# Fitting a nanobody to an excisionase-family protein

A tyrosine on a helix near the end of the target chain marks this binding site, with leucines, charged side chains and an N-terminal loop around it. The target is a DNA binding domain-containing protein of the excisionase family, from Eubacteriales, and the binder is a 119-residue nanobody.

Target sequence: MEAMAMKAPEGVFRDYPDVVSVDELCRMLNISTATAYRLLKEQKIDSLRIGHVYKIPKLYVMKYLHLVS

Starting nanobody: EVQLVESGGGLVQPGGSLTLSCAASGFIRNIPVKAWYRQAPGKKRELVAGILADGNRFYMDSVKGRFTISRDNAKNSVYLQMNSLRAEDTAVYYCATGAIIGLDPVIVWGQGTLVTVSS

Computed backbone of the complex, before any changes:
């Protein structure tokens, strides 16, 4: 068995920063703000919360969409 | 329910070209990604190319420059133009669409179309 680093195809979401906001998450997933907050509160996508603000690594969004291995 | 039907597979010589088509029937809201995957005999299914809801396109390194993904939203169709085909491109190609139903990502798969690159 081998350990493999998670790898995404180059260029996926190229116009988005490495860490995205909830508004950016909504555009990436084509979902409402309400649904985005539910995903984050229920930890369907891993994120960091600092006060009232979610910081979502783009790579975890890609993992949620099955675009990385 | 959504169904995906691939077509355009076949036998082609190395260096040749094929266009794969994927027609979708039915309706899904919240489709963030449409993609092509492939699976060679004895290997796991791998992502080949995708197109995102915002129009962003991406390709695995081994096909970049040779394959082009496109879509026609009026026909609910996605295409994969494959040029400069190589023996290692031989695989069953699957169309896939990701959707978000409730809070879960759901992938809908087609049945696959066989591409054989052989002299």

Residues are numbered sequentially along each chain, not by an antibody scheme. Every structure and binding outcome here comes from computation rather than experiment. Each mutant is made from the current lead, the best design so far, and compared with it.

## 1. Asp54→Asn + Asn56→Gln + Arg57→Lys + Asp104→Glu

In the binder's CDR2, Asp54 grazes target Phe13 and Tyr16, Asn56 rests on Arg14, and Arg57 brushes Gly11 and Arg14. In CDR3, Asp104 forms a salt bridge with target Lys44. What do four conservative mutations do together?

The mutant ranks worse, and the starting design stays. Gln56 adds a hydrogen bond to the target's Phe13 backbone and Glu104 keeps the salt bridge, while Asn54 has no stable partner and Lys57 only skims Arg14. These contacts do not explain the decline.

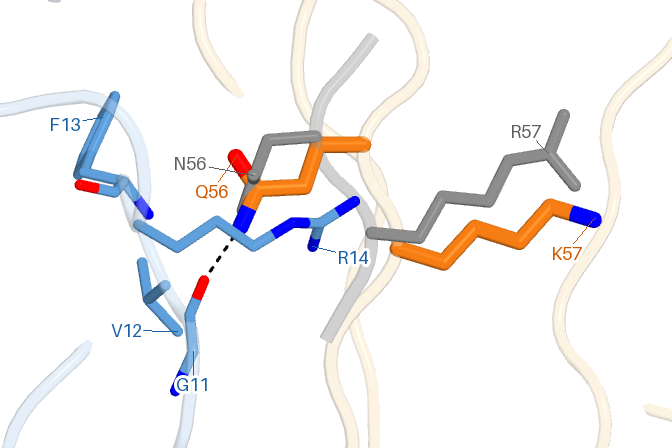
Asn56→Gln and Arg57→Lys, with old side chains gray and new ones orange, beside target Gly11, Val12, Phe13 and Arg14 in blue. Throughout, dashed lines are the polar contacts of just the one model drawn; the text follows the consensus of the predictions, so the two can differ.

## 2. Leu103→Gln

Leu103 in CDR3 lies against target Arg38, Leu39, Glu42 and Lys44, and its backbone hydrogen-bonds to Tyr64. How does a polar side chain of similar size fare?

The predicted effect is negative, and the mutation is dropped. The mutant cannot be placed reliably on the target, so its contacts are unknown. Leucine probably suits the nonpolar surface formed by Leu39 and the carbon stems of its charged neighbours.

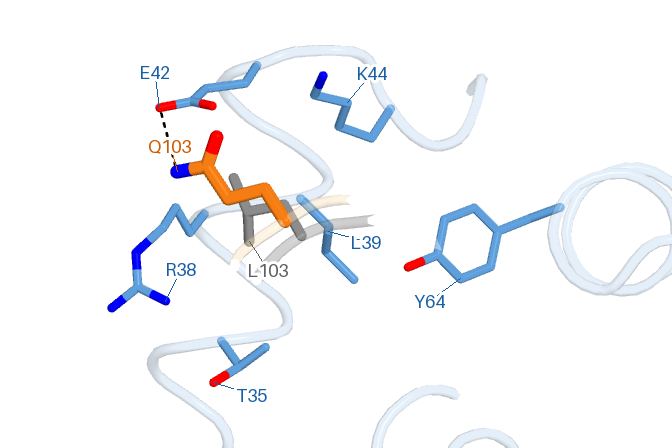
Leu103→Gln among target Arg38, Leu39, Glu42, Lys44 and Tyr64.

## 3. Phe58→Tyr

Phe58 in CDR2 touches target Pro9, Val12 and Leu67. What follows from adding a hydroxyl to its ring?

The mutation is predicted to be harmful and is set aside. No dependable binding geometry emerges, though a hydroxyl may be costly to bury among these nonpolar residues.

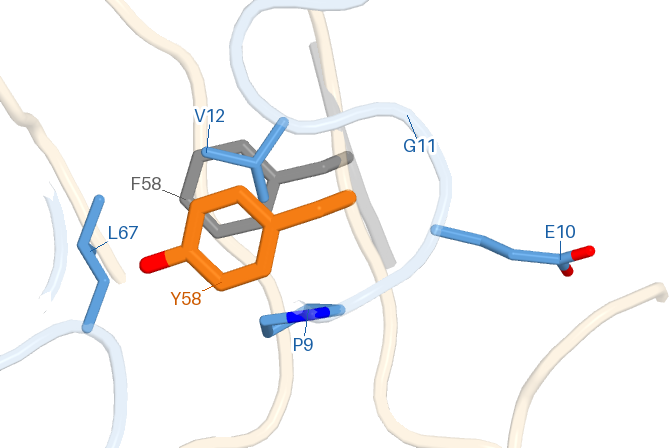
Phe58→Tyr near target Pro9, Val12 and Leu67.

## 4. Pro32→Ala + Val33→Ile

In CDR1, Pro32 sits against target Leu29 and Leu65, and Val33 against Leu67. What happens when one shrinks and the other grows?

This mutant ranks better and becomes the current lead. Ala32 keeps Leu29 and Ile33 keeps Leu67. Target Asn30 gains a hydrogen bond from the backbone of binder Ile31 and contact with binder Ala53, while binder Asp54 bonds to target Tyr16. Binder Tyr37, Phe58 and Ile100 let go of target His66, Leu67 and Leu29, respectively. Removing proline's ring may let the loop settle differently, but neither mutation can be credited alone.

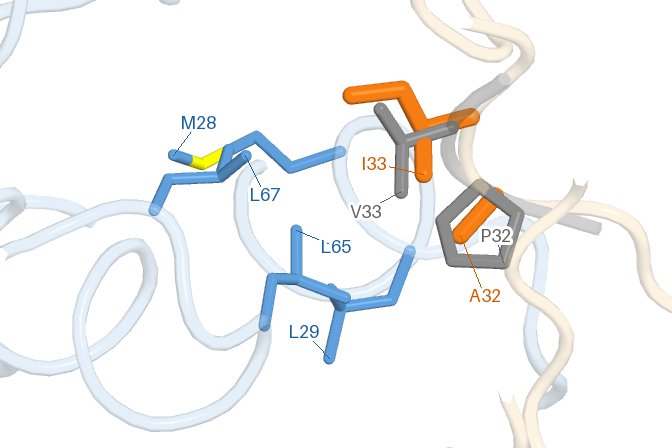
Pro32→Ala + Val33→Ile beside target Met28, Leu29, Leu65 and Leu67.

## 5. Phe58→Tyr

With CDR1 altered, binder Phe58 rests on target Gly11 and Val12. How does tyrosine do in this setting?

It ranks far worse, so phenylalanine stays. Tyr58 touches Pro9 and Val12, but binder Arg57 loses its backbone hydrogen bond to target Arg14, and binder Met60 leaves Pro9. Accommodating the hydroxyl may shift this stretch of the nanobody.

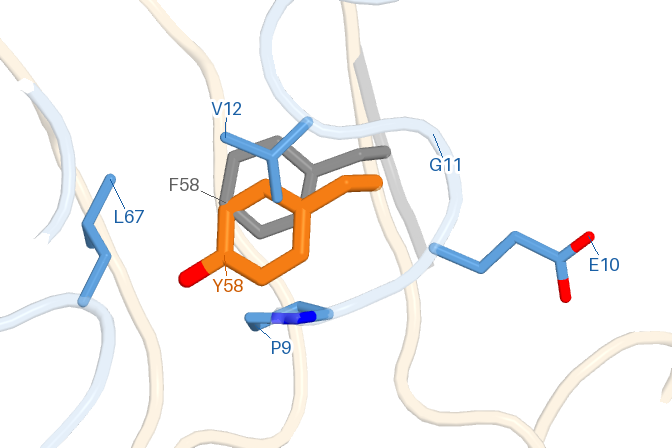
Phe58→Tyr with target Pro9 through Val12 and Leu67.

## 6. Ile31→Glu + Ile107→Leu

Binder Ile31 in CDR1 hydrogen-bonds through its backbone to target Asn30, and Ile107 in CDR3 just reaches target His66. What comes of a new charge at one and a rearranged branch at the other?

The pair is predicted to be harmful and is not kept. Both positions retain their contacts, but the bond from binder Asp54 to target Tyr16 disappears. That indirect loss may contribute, although either mutation could be responsible.

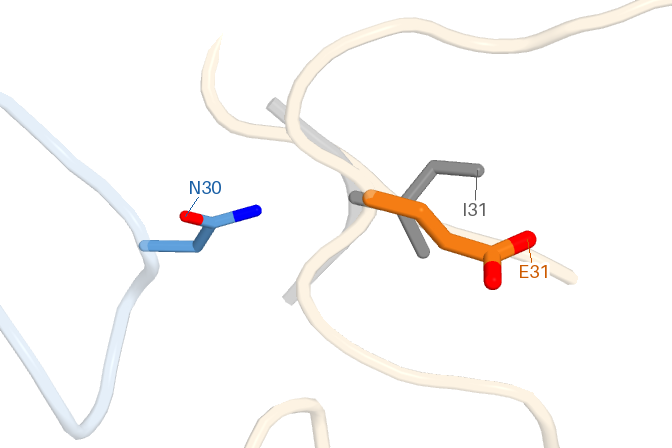
Ile31→Glu next to target Asn30.

## 7. Phe58→Leu

Binder Phe58 still lies over target Gly11 and Val12. How does a nonpolar side chain without a ring compare?

The predicted effect is strongly negative, and the current lead stands. Leu58 holds only Val12, and the links from binder Arg57 to target Arg14 and binder Met60 to target Pro9 are lost. Hydrophobicity alone seems insufficient, perhaps because a flat ring fits better against glycine's exposed backbone.

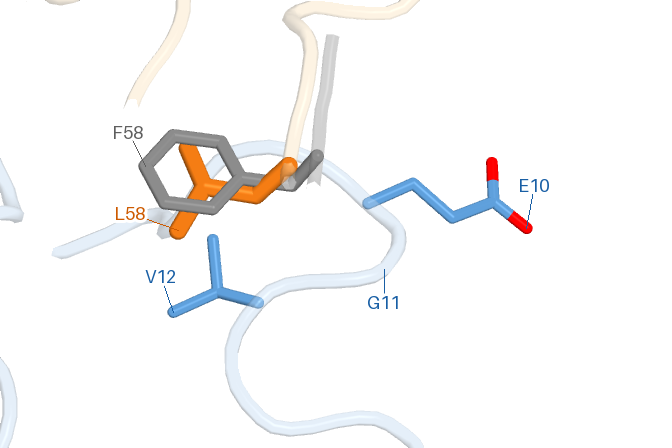
Phe58→Leu beside target Glu10, Gly11 and Val12.

## 8. Ile100→Val

Ile100 in CDR3 contacts target Ile31 and Tyr64. What does trimming one carbon do?

The mutation is predicted to be helpful and is carried forward. Val100 keeps both partners and adds target Leu29, although binder Arg57 loses its backbone bond to target Arg14. The shorter branch probably seats more closely in this hydrophobic patch.

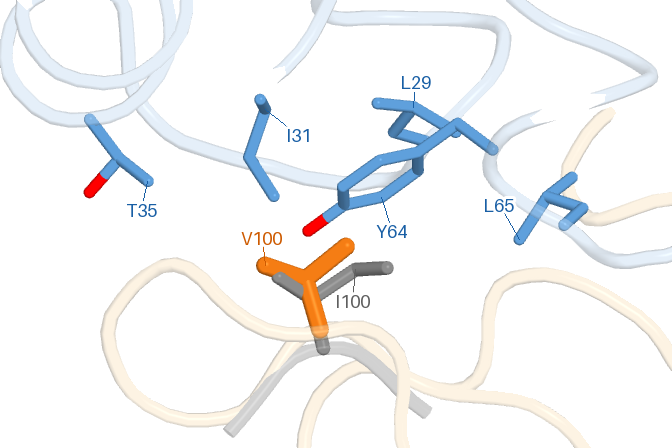
Ile100→Val among target Leu29, Ile31, Thr35, Tyr64 and Leu65.

## 9. Leu103→Asp + Asp104→Ala

Binder Leu103 covers target Arg38, Leu39, Glu42 and Lys44, while Asp104 pairs with Lys44. What if the negative charge moves back one position?

The mutant ranks far worse and is discarded. Asp103 forms a salt bridge with Arg38 and keeps Leu39 and the backbone bond to target Tyr64, but it sits near the negative Glu42. Ala104 merely grazes Tyr64. Repulsion, reduced nonpolar contact and the missing Lys44 bridge could each outweigh the new ion pair.

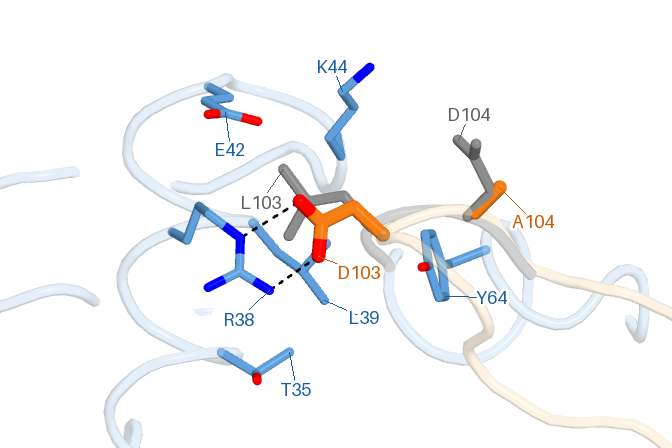
Leu103→Asp + Asp104→Ala near target Arg38, Leu39, Glu42, Lys44 and Tyr64.

## 10. Phe58→Ile

In the current lead, Phe58 leans on target Val12. How does a β-branched side chain perform here?

Isoleucine ranks worse and is not adopted. It still meets Val12, but binder Ile33 loses target Leu67 and binder Met60 loses target Pro9. The shape of residue 58 appears to affect how other binder residues sit.

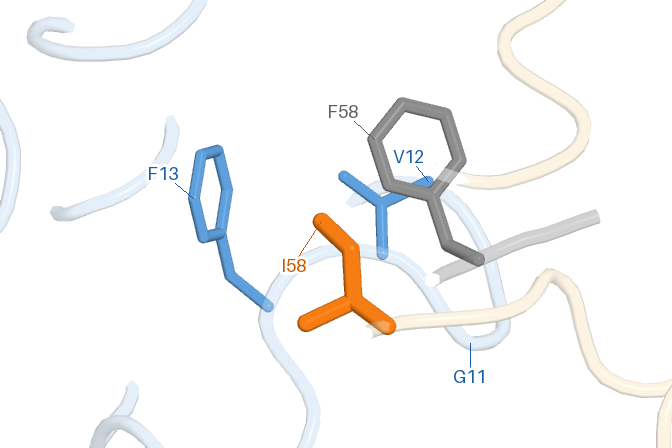
Phe58→Ile beside target Gly11, Val12 and Phe13.

## 11. Val100→Tyr

Binder Val100 touches target Leu29, Ile31 and Tyr64. What does a large aromatic residue do in its place?

It is predicted to be very harmful, and valine remains. Modelling yields no trustworthy arrangement of the complex. Since valine also outranks isoleucine, the space is probably too tight for tyrosine.

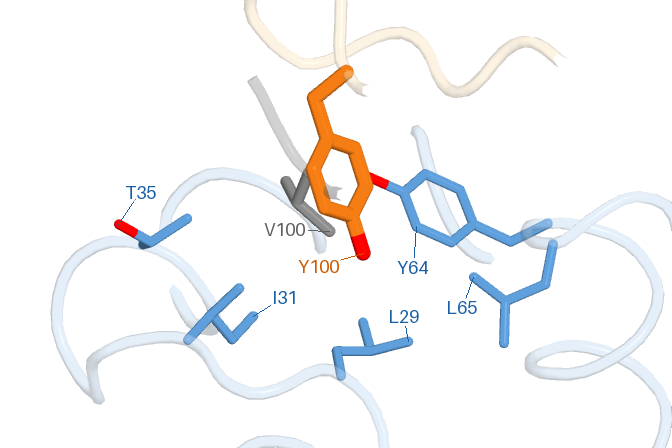
Val100→Tyr with target Leu29, Ile31, Thr35, Tyr64 and Leu65.

## 12. Phe58→Tyr + Gly102→Ser

Binder Phe58 contacts target Val12, and Gly102 in CDR3 lightly brushes target Thr35. What results when each gains a hydroxyl?

The predicted effect is negative, so neither is retained. Tyr58 spreads over target Pro9, Gly11 and Val12, while Ser102 finds no lasting partner. Binder Ala32 gains target Leu65, but binder Leu47 and Met60 leave Pro9, and Leu103 leaves target Glu42. Tyrosine's earlier results make it a suspect, though serine's share is unknown.

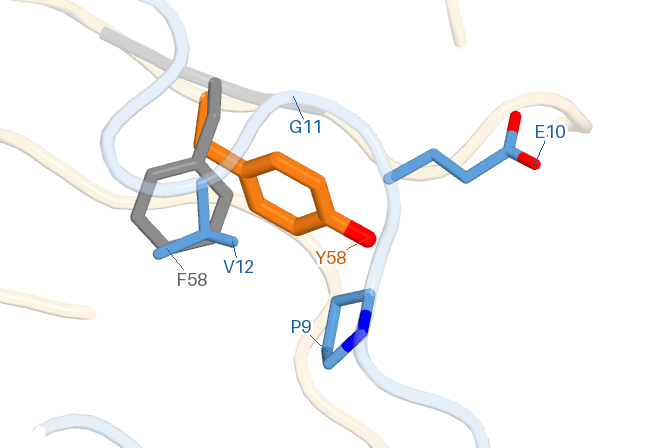
Phe58→Tyr against target Pro9, Glu10, Gly11 and Val12.

## 13. Tyr59→Arg

Tyr59 in CDR2 makes glancing contact with target Glu10. What does a positive charge change?

The mutation is predicted to be harmless, ranking about the same, and the current lead keeps tyrosine. Arg59 likewise only skims Glu10 and forms no salt bridge, which suggests a peripheral position.

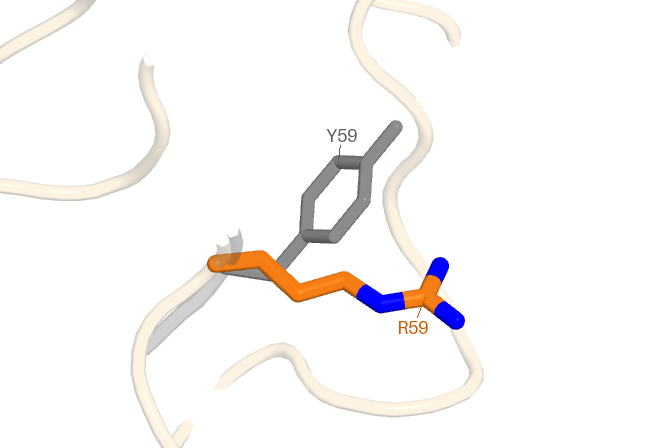
Tyr59→Arg, with no target residue near enough to be drawn.

## 14. Pro105→Phe

Pro105 in CDR3 rests on target Tyr64. How does exchanging its small ring for an aromatic one turn out?

The predicted effect is positive, making this the current lead. Phe105 lies against target Tyr64, Leu65 and His66, and its backbone hydrogen-bonds to Tyr64. The gain plausibly reflects both a broader surface and a backbone NH, which proline lacks.

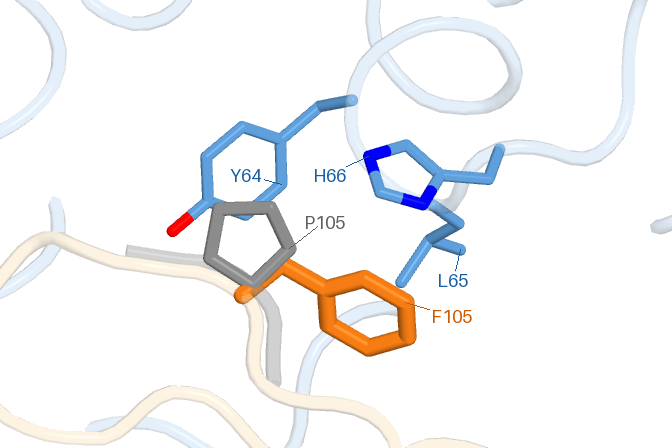
Pro105→Phe beside target Tyr64, Leu65 and His66.

## 15. Arg29→Pro + Ile33→Leu + Arg57→Thr + Ile107→Tyr

Binder Arg29 has no consistent target partner, Ile33 meets target Leu67, Arg57 grazes target Arg14, and Ile107 rests on target His66. What do mutations across all three CDRs add up to?

The mutant ranks better, and all four enter the current lead. Tyr107 keeps His66 and hydrogen-bonds to the target's Leu65 backbone, while Thr57 bonds through its own backbone to Arg14. Leu33 keeps Leu67, and Pro29 remains unengaged. Binder Met60 loses target Pro9, and Phe105 loses His66. The new hydrogen bonds may explain the gain, but no mutation is tested alone.

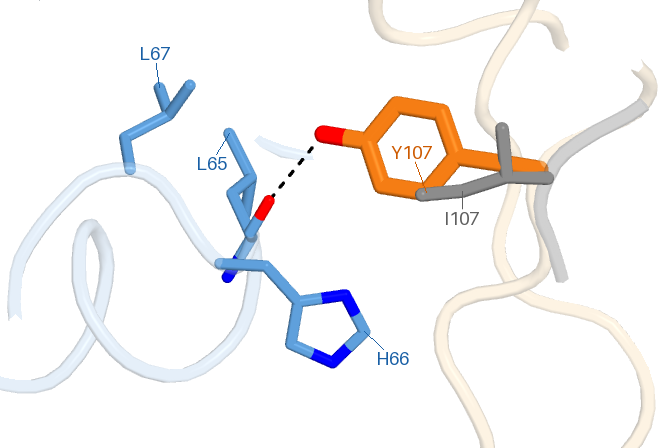
Ile107→Tyr next to target Leu65, His66 and Leu67.

## 16. Phe105→Tyr

Binder Phe105 contacts target Tyr64 and Leu65, with a backbone hydrogen bond to Tyr64. What does a hydroxyl do on this ring?

The mutant ranks far worse, so Phe105 stays. Tyr105 touches target Tyr64, Leu65 and His66 and bonds to the Leu65 backbone, but the bond to Tyr64 is gone. Binder Tyr107 loses both its Leu65 bond and its His66 contact, suggesting that the two binder tyrosines compete for one site.

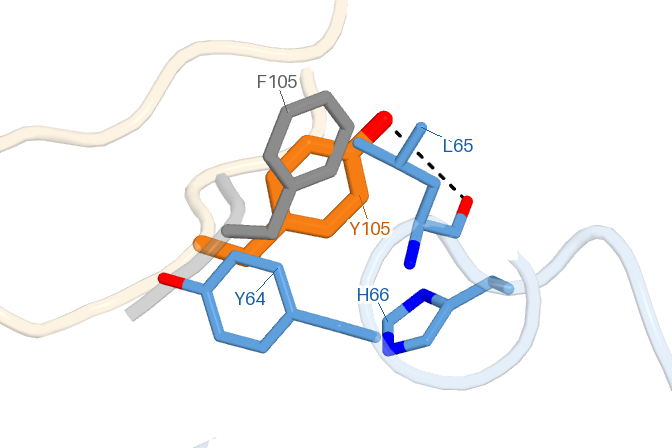
Phe105→Tyr beside target Tyr64, Leu65 and His66.

## What this target wants from a binder

The best design overall is mutant 15, which ranks far better than the start and has a confidently predicted interface. Relative to the start, it carries Arg29→Pro + Pro32→Ala + Val33→Leu + Arg57→Thr + Ile100→Val + Pro105→Phe + Ile107→Tyr.

Final nanobody: EVQLVESGGGLVQPGGSLTLSCAASGFIPNIALKAWYRQAPGKKRELVAGILADGNTFYMDSVKGRFTISRDNAKNSVYLQMNSLRAEDTAVYYCATGAVIGLDFVYVWGQGTLVTVSS

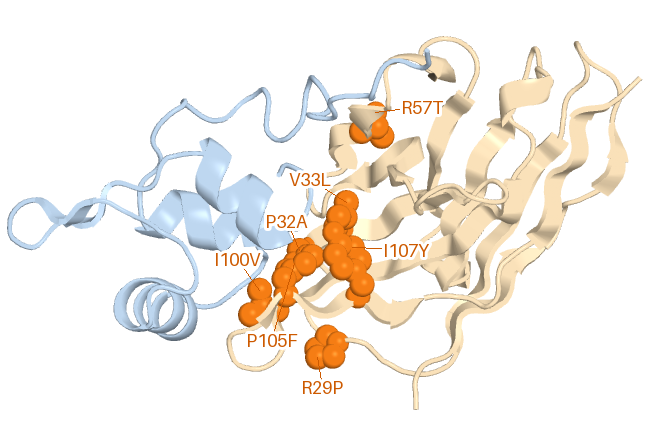
The whole final complex, with the target pale blue, the binder pale orange and side chains that differ from the start as orange spheres.

The predictions favor a largely hydrophobic CDR3 fitted around target Tyr64. That means a compact valine at binder position 100, leucine at 103 against target Leu39 and its charged neighbours, and phenylalanine at 105, with the backbones of 103 and 105 bonded to Tyr64. Every lead also keeps binder Asp104 opposite target Lys44. At the target's N-terminal loop, phenylalanine at binder position 58 outranks every replacement tried.

Alanine at binder position 32, an aliphatic residue at 33, threonine at 57 and tyrosine at 107 are favored too, though only as parts of combined mutations.

The predictions disfavor a ring hydroxyl at 58 or 105, aliphatic substitutes at 58, bulk at 100, and polar or acidic residues at 103. They also suggest that a new hydrogen bond or salt bridge is worth little when it displaces contacts already in place.